The binder covered a mixed surface on a bacterial NTF2 fold immunity protein, running from a leucine-rich helical patch across a loop to a cluster of charged and aromatic residues. Binding here was forecast by a computer model, as were all the structures, and nothing was measured in the lab.

Target: MEAKEVLEKFITEMKNFEEFWGAKIQHLLNDRSEEALSQLQKCNLTEEREKRRSEIIAIQDRFLSKKALSLKQDRRTTLTYQIPPEYNQVITSERKINDKKYEIDVALEDGEKKTYTLVLEEGAWKIDQMAFMYYDKWKKSRQLF

Starting minibinder, 79 residues: GEITVHVFGPSRRRRIDGRRVRERQYVIAFIIDGDIIWVDITVVVDDDDDDEEEEEEETRRVVAAAYPIALAILARRRR

Backbone model:
């Protein structure tokens, strides 16, 4: 699987996670019945929040490089989901840096831009780093994704 | 009053002078004397670096800020 295809799959899996949970929460917030309140309380239970974090961690474990995974656990799991999804992203360009490294640019709906760095590890392309455009300068993100 | 629900869910990215900011939407339900009072509050945070340990702290501050709003809503309903 090529670097671009790996990134596309990662983006899709993260987006699917966000769309599922975002739609559920948004529906309940629009309803605001006593039943919806009860369901929202359940979603806020520590056990349920940890389940959502575990789903994100499982995706990251399949797609991230060893260097990216070596970050502290709390940094890997601070983002759970957004409404609308953070991973509503489209690949706009790619650059082969060498036989073991690619840079791939994406654009978000609001015009924001990110660049992912992918590296070849043990025969598989892995996501190693993300940077975003900030005041016309690229800034590395401490938040994995 | 009893605090039942807060959601650190809906986020929206915005650009202000080329700087990235994030709006976080909190929805808090207060139960006061059997009445459910929903408060929607939006906070703006800088989206420049990770700030992973502040989620619970931010939530507590937002809930504390929302509570007077809930009391005002309740008082208005009871006039």
């Amino acid at each position: 699987m090529e670097a671009k295809e790996v990134l596309e799959k990662f983006i899709t899996e993260m987006k699917n996670f966000e769309e599922f949970w975002g739609a559920k929460i948004q529906h309940l917030l629009n309803d605001r019945s006593e039943e919806a309140l009860s369901q929202l309380q359940k979603c806020n239970l520590t056990e349920e929040r940890e389940k959502r974090r575990s789903e994100i961690i499982a995706i990251q474990d399949r797609f991230l490089s060893k260097k990216a995974l070596s970050l502290k656990q709390d940094r890997r799991t601070t983002l759970t989901y957004q409404i609308p999804p953070e991973y509503n992203q489209v690949i706009t360009s790619e650059r082969k840096i060498n036989d073991k490294k690619y840079e791939i640019d994406v654009a978000l709906e609001d015009g924001e831009k990110k660049t992912y760095t992918l590296v070849l590890e043990e025969g598989a392309w892995k996501i190693d780093q993300m940077a975003f455009m900030y005041y016309d300068k690229w800034k590395k993100s401490r938040q994995l994704f | 009053g009893e605090i039942t629900v807060h959601v650190f869910g809906p986020s929206r990215r915005r650009r202000i002078d080329g700087r990235r900011v994030r709006e976080r939407q909190y929805v808090i339900a207060f139960i006061i004397d059997g009445d459910i009072i929903w408060v929607d509050i939006t906070v703006v945070v800088d989206d420049d670096d990770d700030d992973e340990e502040e989620e619970e702290e931010e939530t507590r501050r937002v809930v504390a800020a929302a509570y007077p709003i809930a009391l005002a809503i309740l008082a208005r309903r009871r006039r």

The binder had three strands followed by a helix. Initially its V5, V27, I36 and W38 lay against the patch formed by target L29, L37 and L40, while its R13 and R20 reached the acidic target residues E86 and E112. Every edit below was made in the binder, and each mutant was compared with the parent sequence, meaning the best design up to that point.

## Mutant 1: V5P and P10Q

V5 rested on target L37 and L40, and P10 on target I83. With both replaced, the prediction came out about level, so the parent sequence stayed. P5 made no steady contact, while Q10 still met I83. Binder I31 picked up L37, perhaps offsetting the loss.

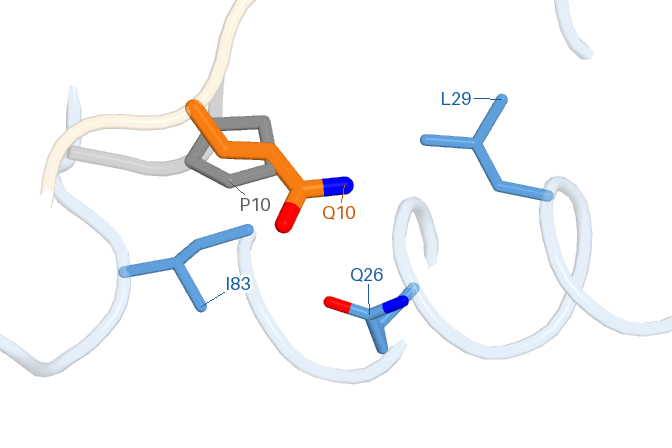
P10Q near target Q26, L29 and I83, with the old side chain gray, the new one orange and target residues blue. These views use one predicted model apiece and draw its polar contacts as dashes; a bond that most other predictions lack is treated as absent in the text.

## Mutant 2: G9I

G9, in the first strand, had no consistent target contact. The mutant came out ahead in the prediction and became the parent sequence. I9 had no such contact either, but the pose shifted and binder P10 gained target L29. Isoleucine favors strand geometry far more than glycine does, so the benefit may have been an indirect stiffening.

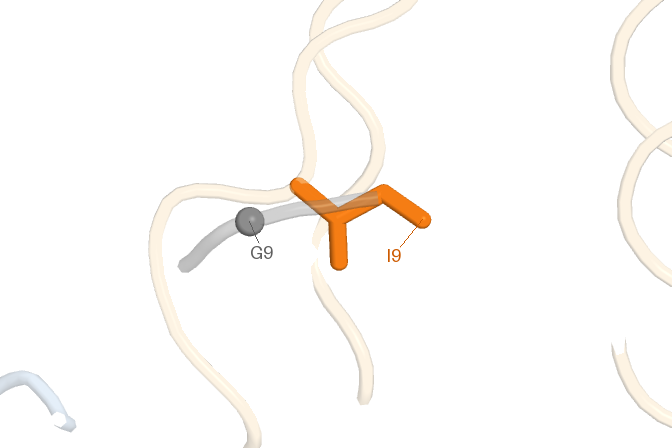
G9I, with the old binder laid onto the new pose and no target residue near enough to draw.

## Mutant 3: I36W

I36, in the third strand, sat against target E34 and L37. Tryptophan there fell far behind in the prediction and was dropped. The model could no longer place the binder reliably, possibly because the large, rigid ring did not fit where a compact branched chain had.

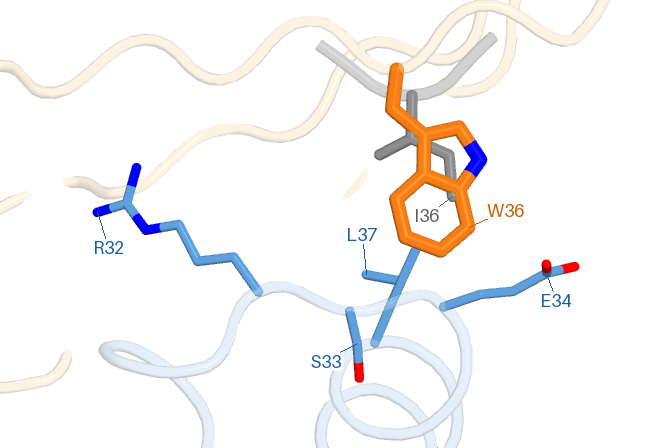
I36W with target R32, S33, E34 and L37.

## Mutant 4: F8Y

F8, in the first strand, nestled among target L29, L37, L40 and N44. The mutant came out behind and was not kept. Y8 retained these neighbors except L37. The added hydroxyl was probably unwelcome among leucines, where it would give up water with little to hydrogen bond to.

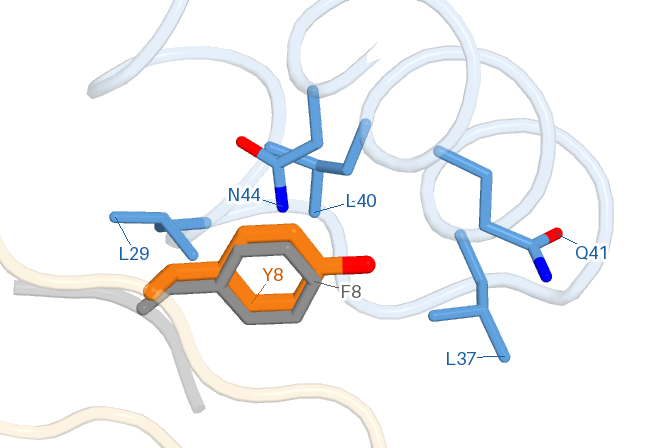
F8Y among target L29, L37, L40, Q41 and N44.

## Mutant 5: R20H

R20, in the second strand, only grazed target E112, M133 and Y134 in this parent sequence. Histidine left the prediction essentially unchanged and was not adopted. H20 merely brushed target Y135, so one marginal contact seemed to have replaced another.

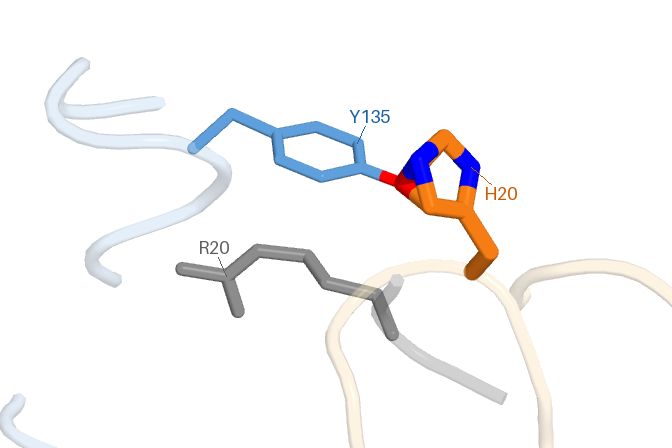
R20H near target Y135, with the old binder laid onto the new pose.

## Mutant 6: I36R and D49Y

I36 leaned on target E34 and L37, and loop residue D49 lightly touched target Q143. The pair landed far behind in the prediction and was discarded. No trustworthy pose emerged. A long, charged arginine might have suited L37 poorly despite the nearby glutamate, but D49Y could also have been responsible.

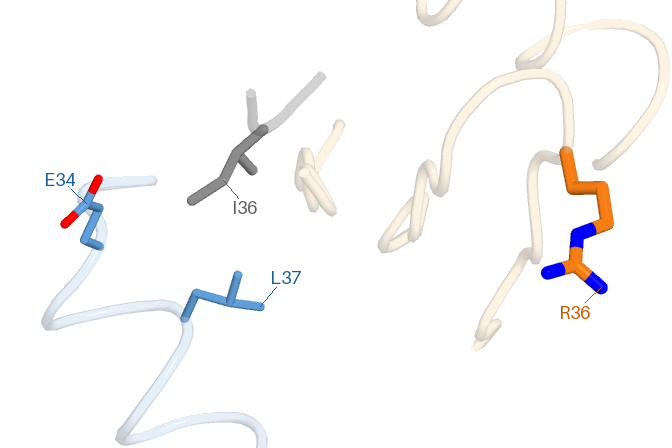
I36R near target E34 and L37, with the mutant laid onto the earlier design's pose.

## Mutant 7: D40S and D46P

Both positions lay in the third strand, where D40 formed a salt bridge with target R32 and D46 skimmed target Y135. This mutant came out far behind, and the parent sequence stood. Its placement on the target was uncertain. Serine could not supply the lost charge and proline might have bent the strand, but this mutant could not separate those effects.

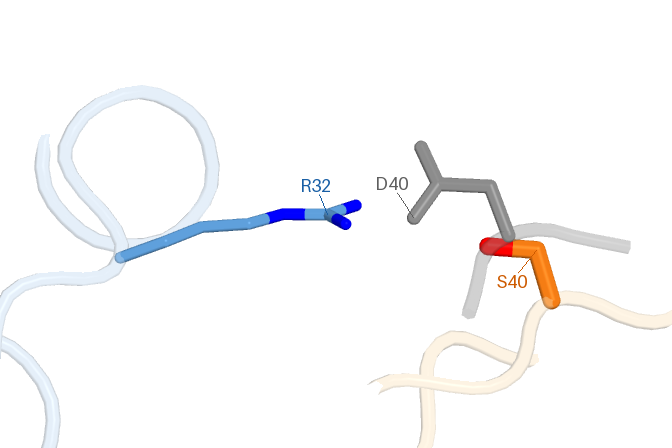
D40S beside target R32.

## Mutant 8: P10L

P10 lay between target L29 and I83. Leucine moved the design ahead in the prediction and was carried forward. L10 kept both contacts and added target Q26. Next door, binder S11 gained backbone hydrogen bonding with target Y81, although binder F8 lost L37. Leucine probably filled this greasy spot better, and removing proline may have helped the strand pair with the target loop.

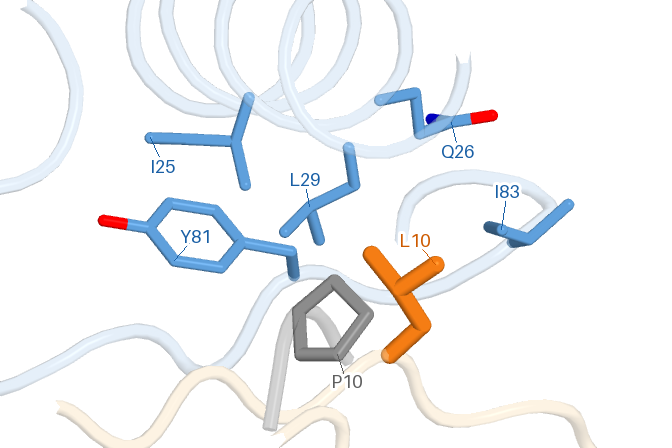
P10L with target I25, Q26, L29, Y81 and I83.

## Mutant 9: R13V

R13, in the first strand, made salt bridges with target E86 and E112 and touched D110. The prediction hardly moved, and arginine was retained. V13 only grazed target Q82, I83 and D110, while binder D49 gained a salt bridge with target R142. The original charge pairs may have been worth little, as is common near solvent, or new contacts may have compensated.

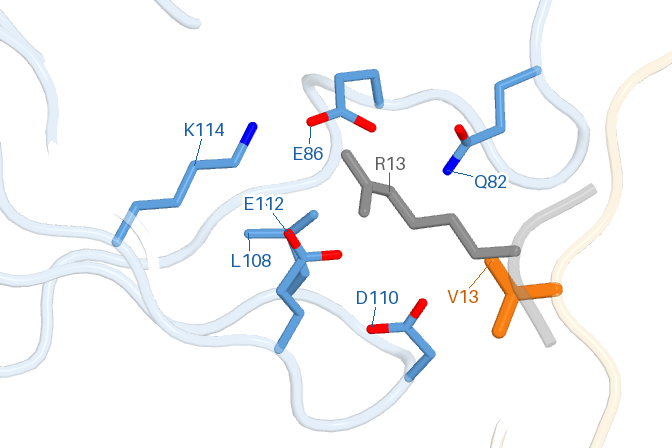
R13V with target Q82, E86, L108, D110, E112 and K114.

## Mutant 10: F8Y and I36Y

F8 contacted target L29, L40 and N44, and I36 contacted target E34 and L37. The double tyrosine mutant finished behind the parent sequence and was set aside. Y8 kept its neighbors, but Y36 held only L37, the pose shifted, and binder L10 lost target I83. F8Y had already fallen behind alone, so the share due to I36Y was unclear.

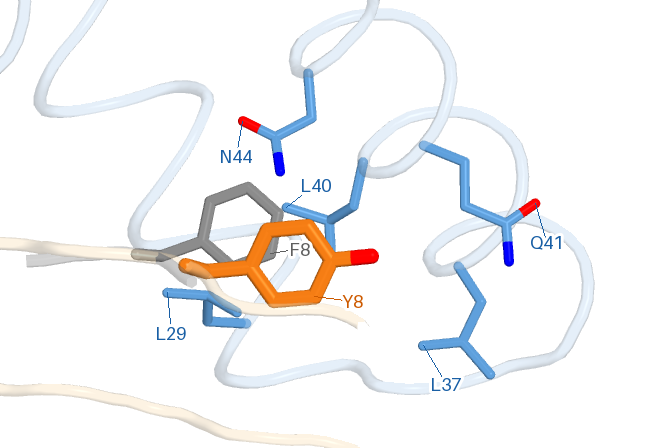
F8Y with target L29, L37, L40, Q41 and N44.

## Mutant 11: S11R

S11 paired its backbone with target Y81 and I83 and hydrogen bonded to Q82. Arginine came out neither ahead nor behind, so serine stayed. Of those bonds, R11 preserved only the backbone link to I83. The contacts did not explain why the losses cost so little.

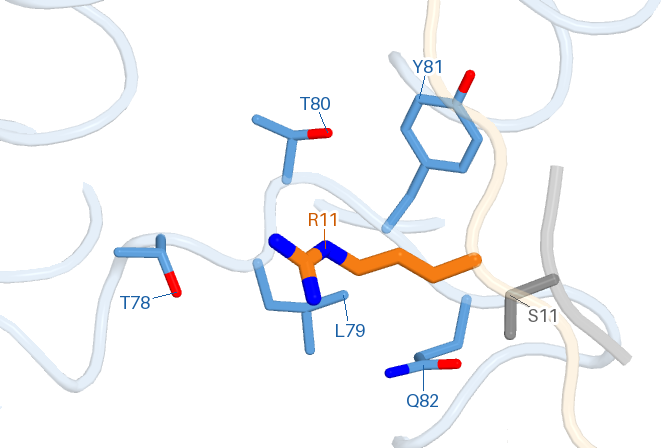
S11R beside target T78, L79, T80, Y81 and Q82.

## Mutant 12: D46P and E55I

D46 brushed target Y134 and Y135, while E55, in the binder's helix, formed a salt bridge with target R76. Together the edits came out ahead, and both entered the parent sequence. P46 remained peripheral, whereas I55 settled against target L79 and T80. Binder V7, I9 and D48 gained target N44, T80 and Y134, respectively.

Trading a charge pair for hydrophobic contact was a plausible explanation, though neither edit was tested alone. Proline being tolerated here also cast suspicion on D40S in mutant 7.

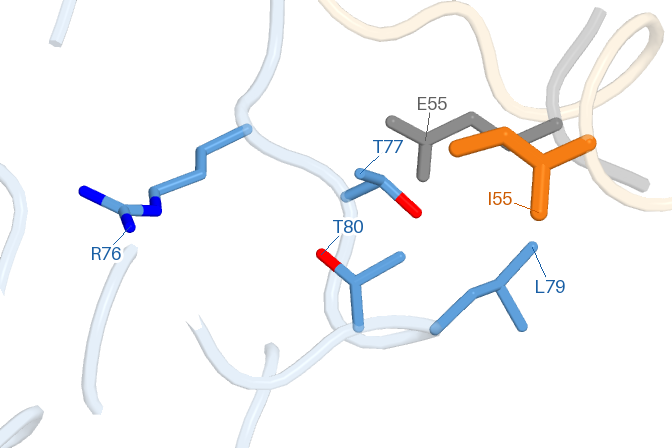
E55I with target R76, T77, L79 and T80.

## Mutant 13: I9V and W38A

I9 now touched target T80 and paired its backbone with Y81. W38, in the third strand, spread across target L29, R32 and L37. The prediction put this mutant far behind, and neither edit survived. V9 kept the contacts of I9, but A38 scarcely reached R32 and left both leucines. Losing the broad indole ring was the likelier cause, although the edits were not separated.

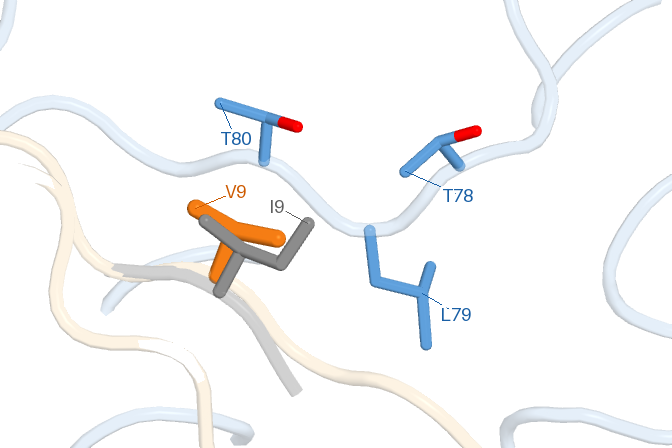
I9V near target T78, L79 and T80.

## Mutant 14: R20F and D48Y

R20 now had a salt bridge with target E112 and a hydrogen bond to the M133 backbone. Loop residue D48 lay on target Y134 and paired with K139. The mutant came out behind and was not taken further. F20 rested on target D110, G111 and E112, and Y48 kept Y134, but both salt bridges were gone. Rings may have been poor replacements for these charges, though the neutral R20H result argued against blaming position 20 alone.

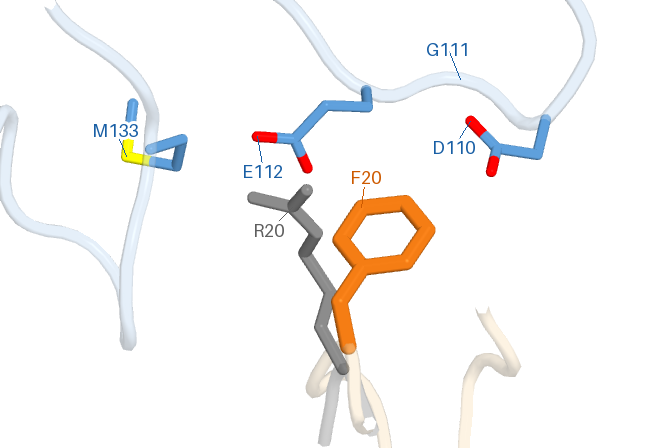
R20F with target D110, G111, E112 and M133.

## Mutant 15: S11Y

S11 bonded to the backbone of target Y81 and I83 and hydrogen bonded to Q82. Tyrosine sent the design far behind in the prediction, leaving the parent sequence in place. Y11 kept the backbone pairing and lay against target T80 and Q82, but no longer hydrogen bonded to Q82. Binder I9 lost T80 and Y81, and binder L10 lost I83. Since flexible arginine had been tolerated, the rigid ring may have pushed the neighboring strand out of position.

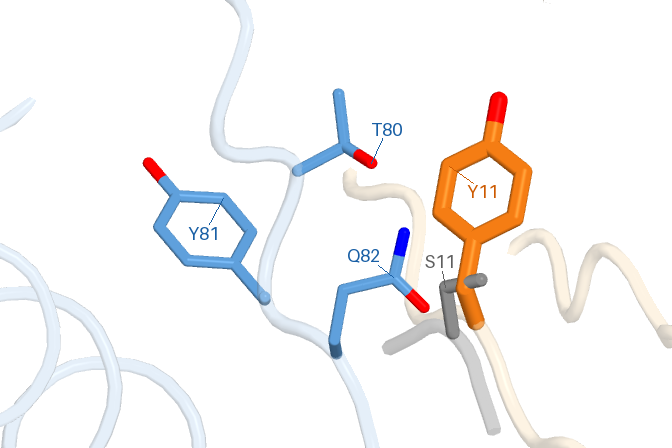
S11Y beside target T80, Y81 and Q82.

## Mutant 16: E2S and V7P

E2, near the binder's N terminus, had no steady contact, and V7 made a backbone hydrogen bond to target N44. The prediction was a draw, and the edits were not kept. Neither new residue engaged the target consistently. The N44 bond was apparently dispensable, or was offset by a new salt bridge between binder D50 and target R76.

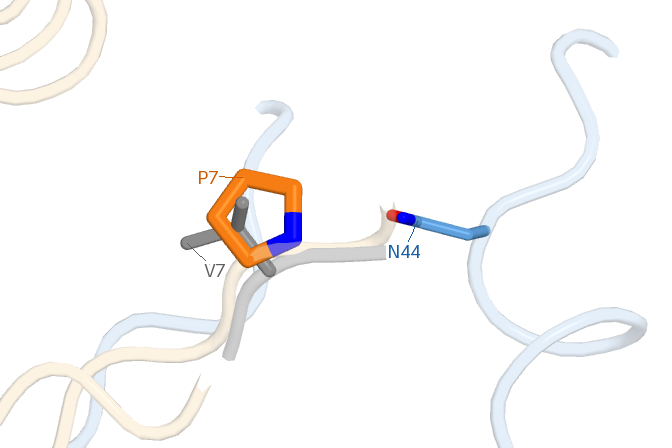
V7P near target N44.

## Mutant 17: H6S and I31V

H6, in the first strand, touched and hydrogen bonded to target Q41, while I31, in the second, pressed on target L37. The two smaller residues came out ahead and joined the parent sequence. S6 preserved the Q41 hydrogen bond, and V31 only grazed L37. Binder F8 regained L37, and binder W38 recovered a hydrogen bond to the target R32 backbone. Trimming may have let these aromatics seat better, but neither edit could be credited individually.

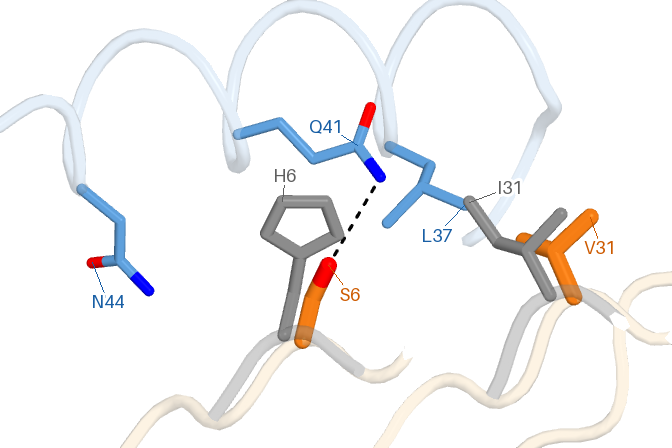
H6S and I31V with target L37, Q41 and N44.

## Mutant 18: F8L

F8 was surrounded by target L29, L37, L40 and N44. With leucine, the design trailed far behind in the prediction, so phenylalanine remained. L8 instead met target I25, L79 and Y81, and binder S6 lost its bond to Q41. Hydrophobicity alone seemed insufficient: taken with F8Y, this suggested a site suited to a flat ring without a polar tip.

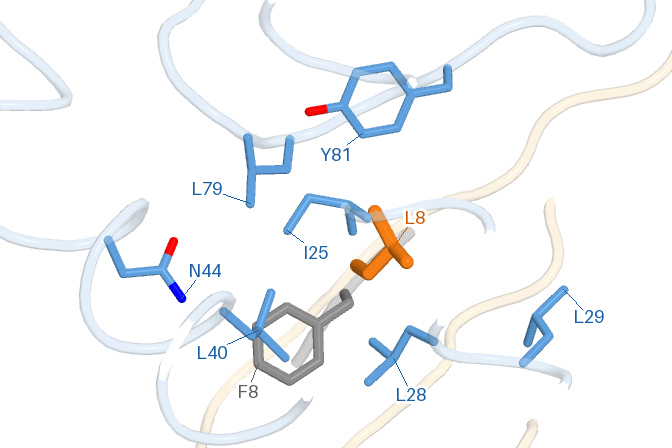
F8L with target I25, L28, L29, L40, N44, L79 and Y81.

## What the predictions favored

The best design overall was mutant 17, carrying H6S, G9I, P10L, I31V, D46P and E55I. It came out far ahead of the start in the prediction, with a confidently modelled interface.

Final sequence: GEITVSVFILSRRRRIDGRRVRERQYVIAFVIDGDIIWVDITVVVPDDDDDEEEIEEETRRVVAAAYPIALAILARRRR

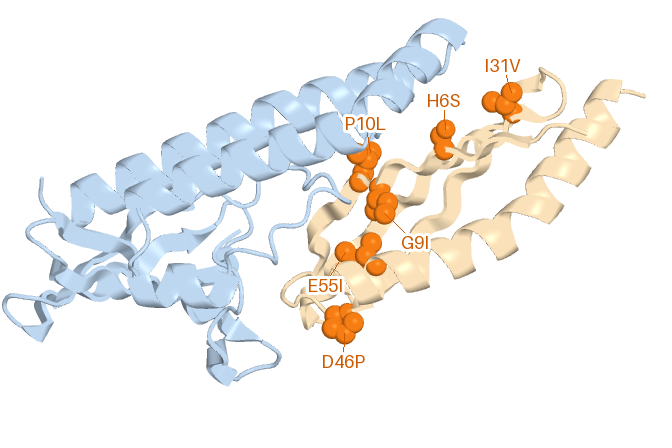
The final complex, with the target pale blue, the binder pale orange and side chains that differ from the start as orange spheres.

Against the target's L29, L37 and L40 patch, the predictions favored phenylalanine at binder position 8, compact isoleucine at 36 and, less directly, tryptophan at 38. Smaller residues at 6 and 31 worked as a pair. Along target T80 to I83, they favored a strand able to pair through its backbone, with isoleucine at 9, leucine at 10 reaching L29 and I83, and small, polar serine at 11. Isoleucine at 55 appeared to suit target L79 and T80.

Charges mattered unevenly. Binder R13 was replaceable, as was R20 while its contacts were slight. Binder D40 opposite target R32, and the acidic loop residues D48 and D49 opposite target K139 and R142, looked worth keeping, though only double mutants tested them. The predictions argued for avoiding tyrosine or leucine at 8, bulky residues at 36, tyrosine at 11 and, probably, any loss of the ring at 38.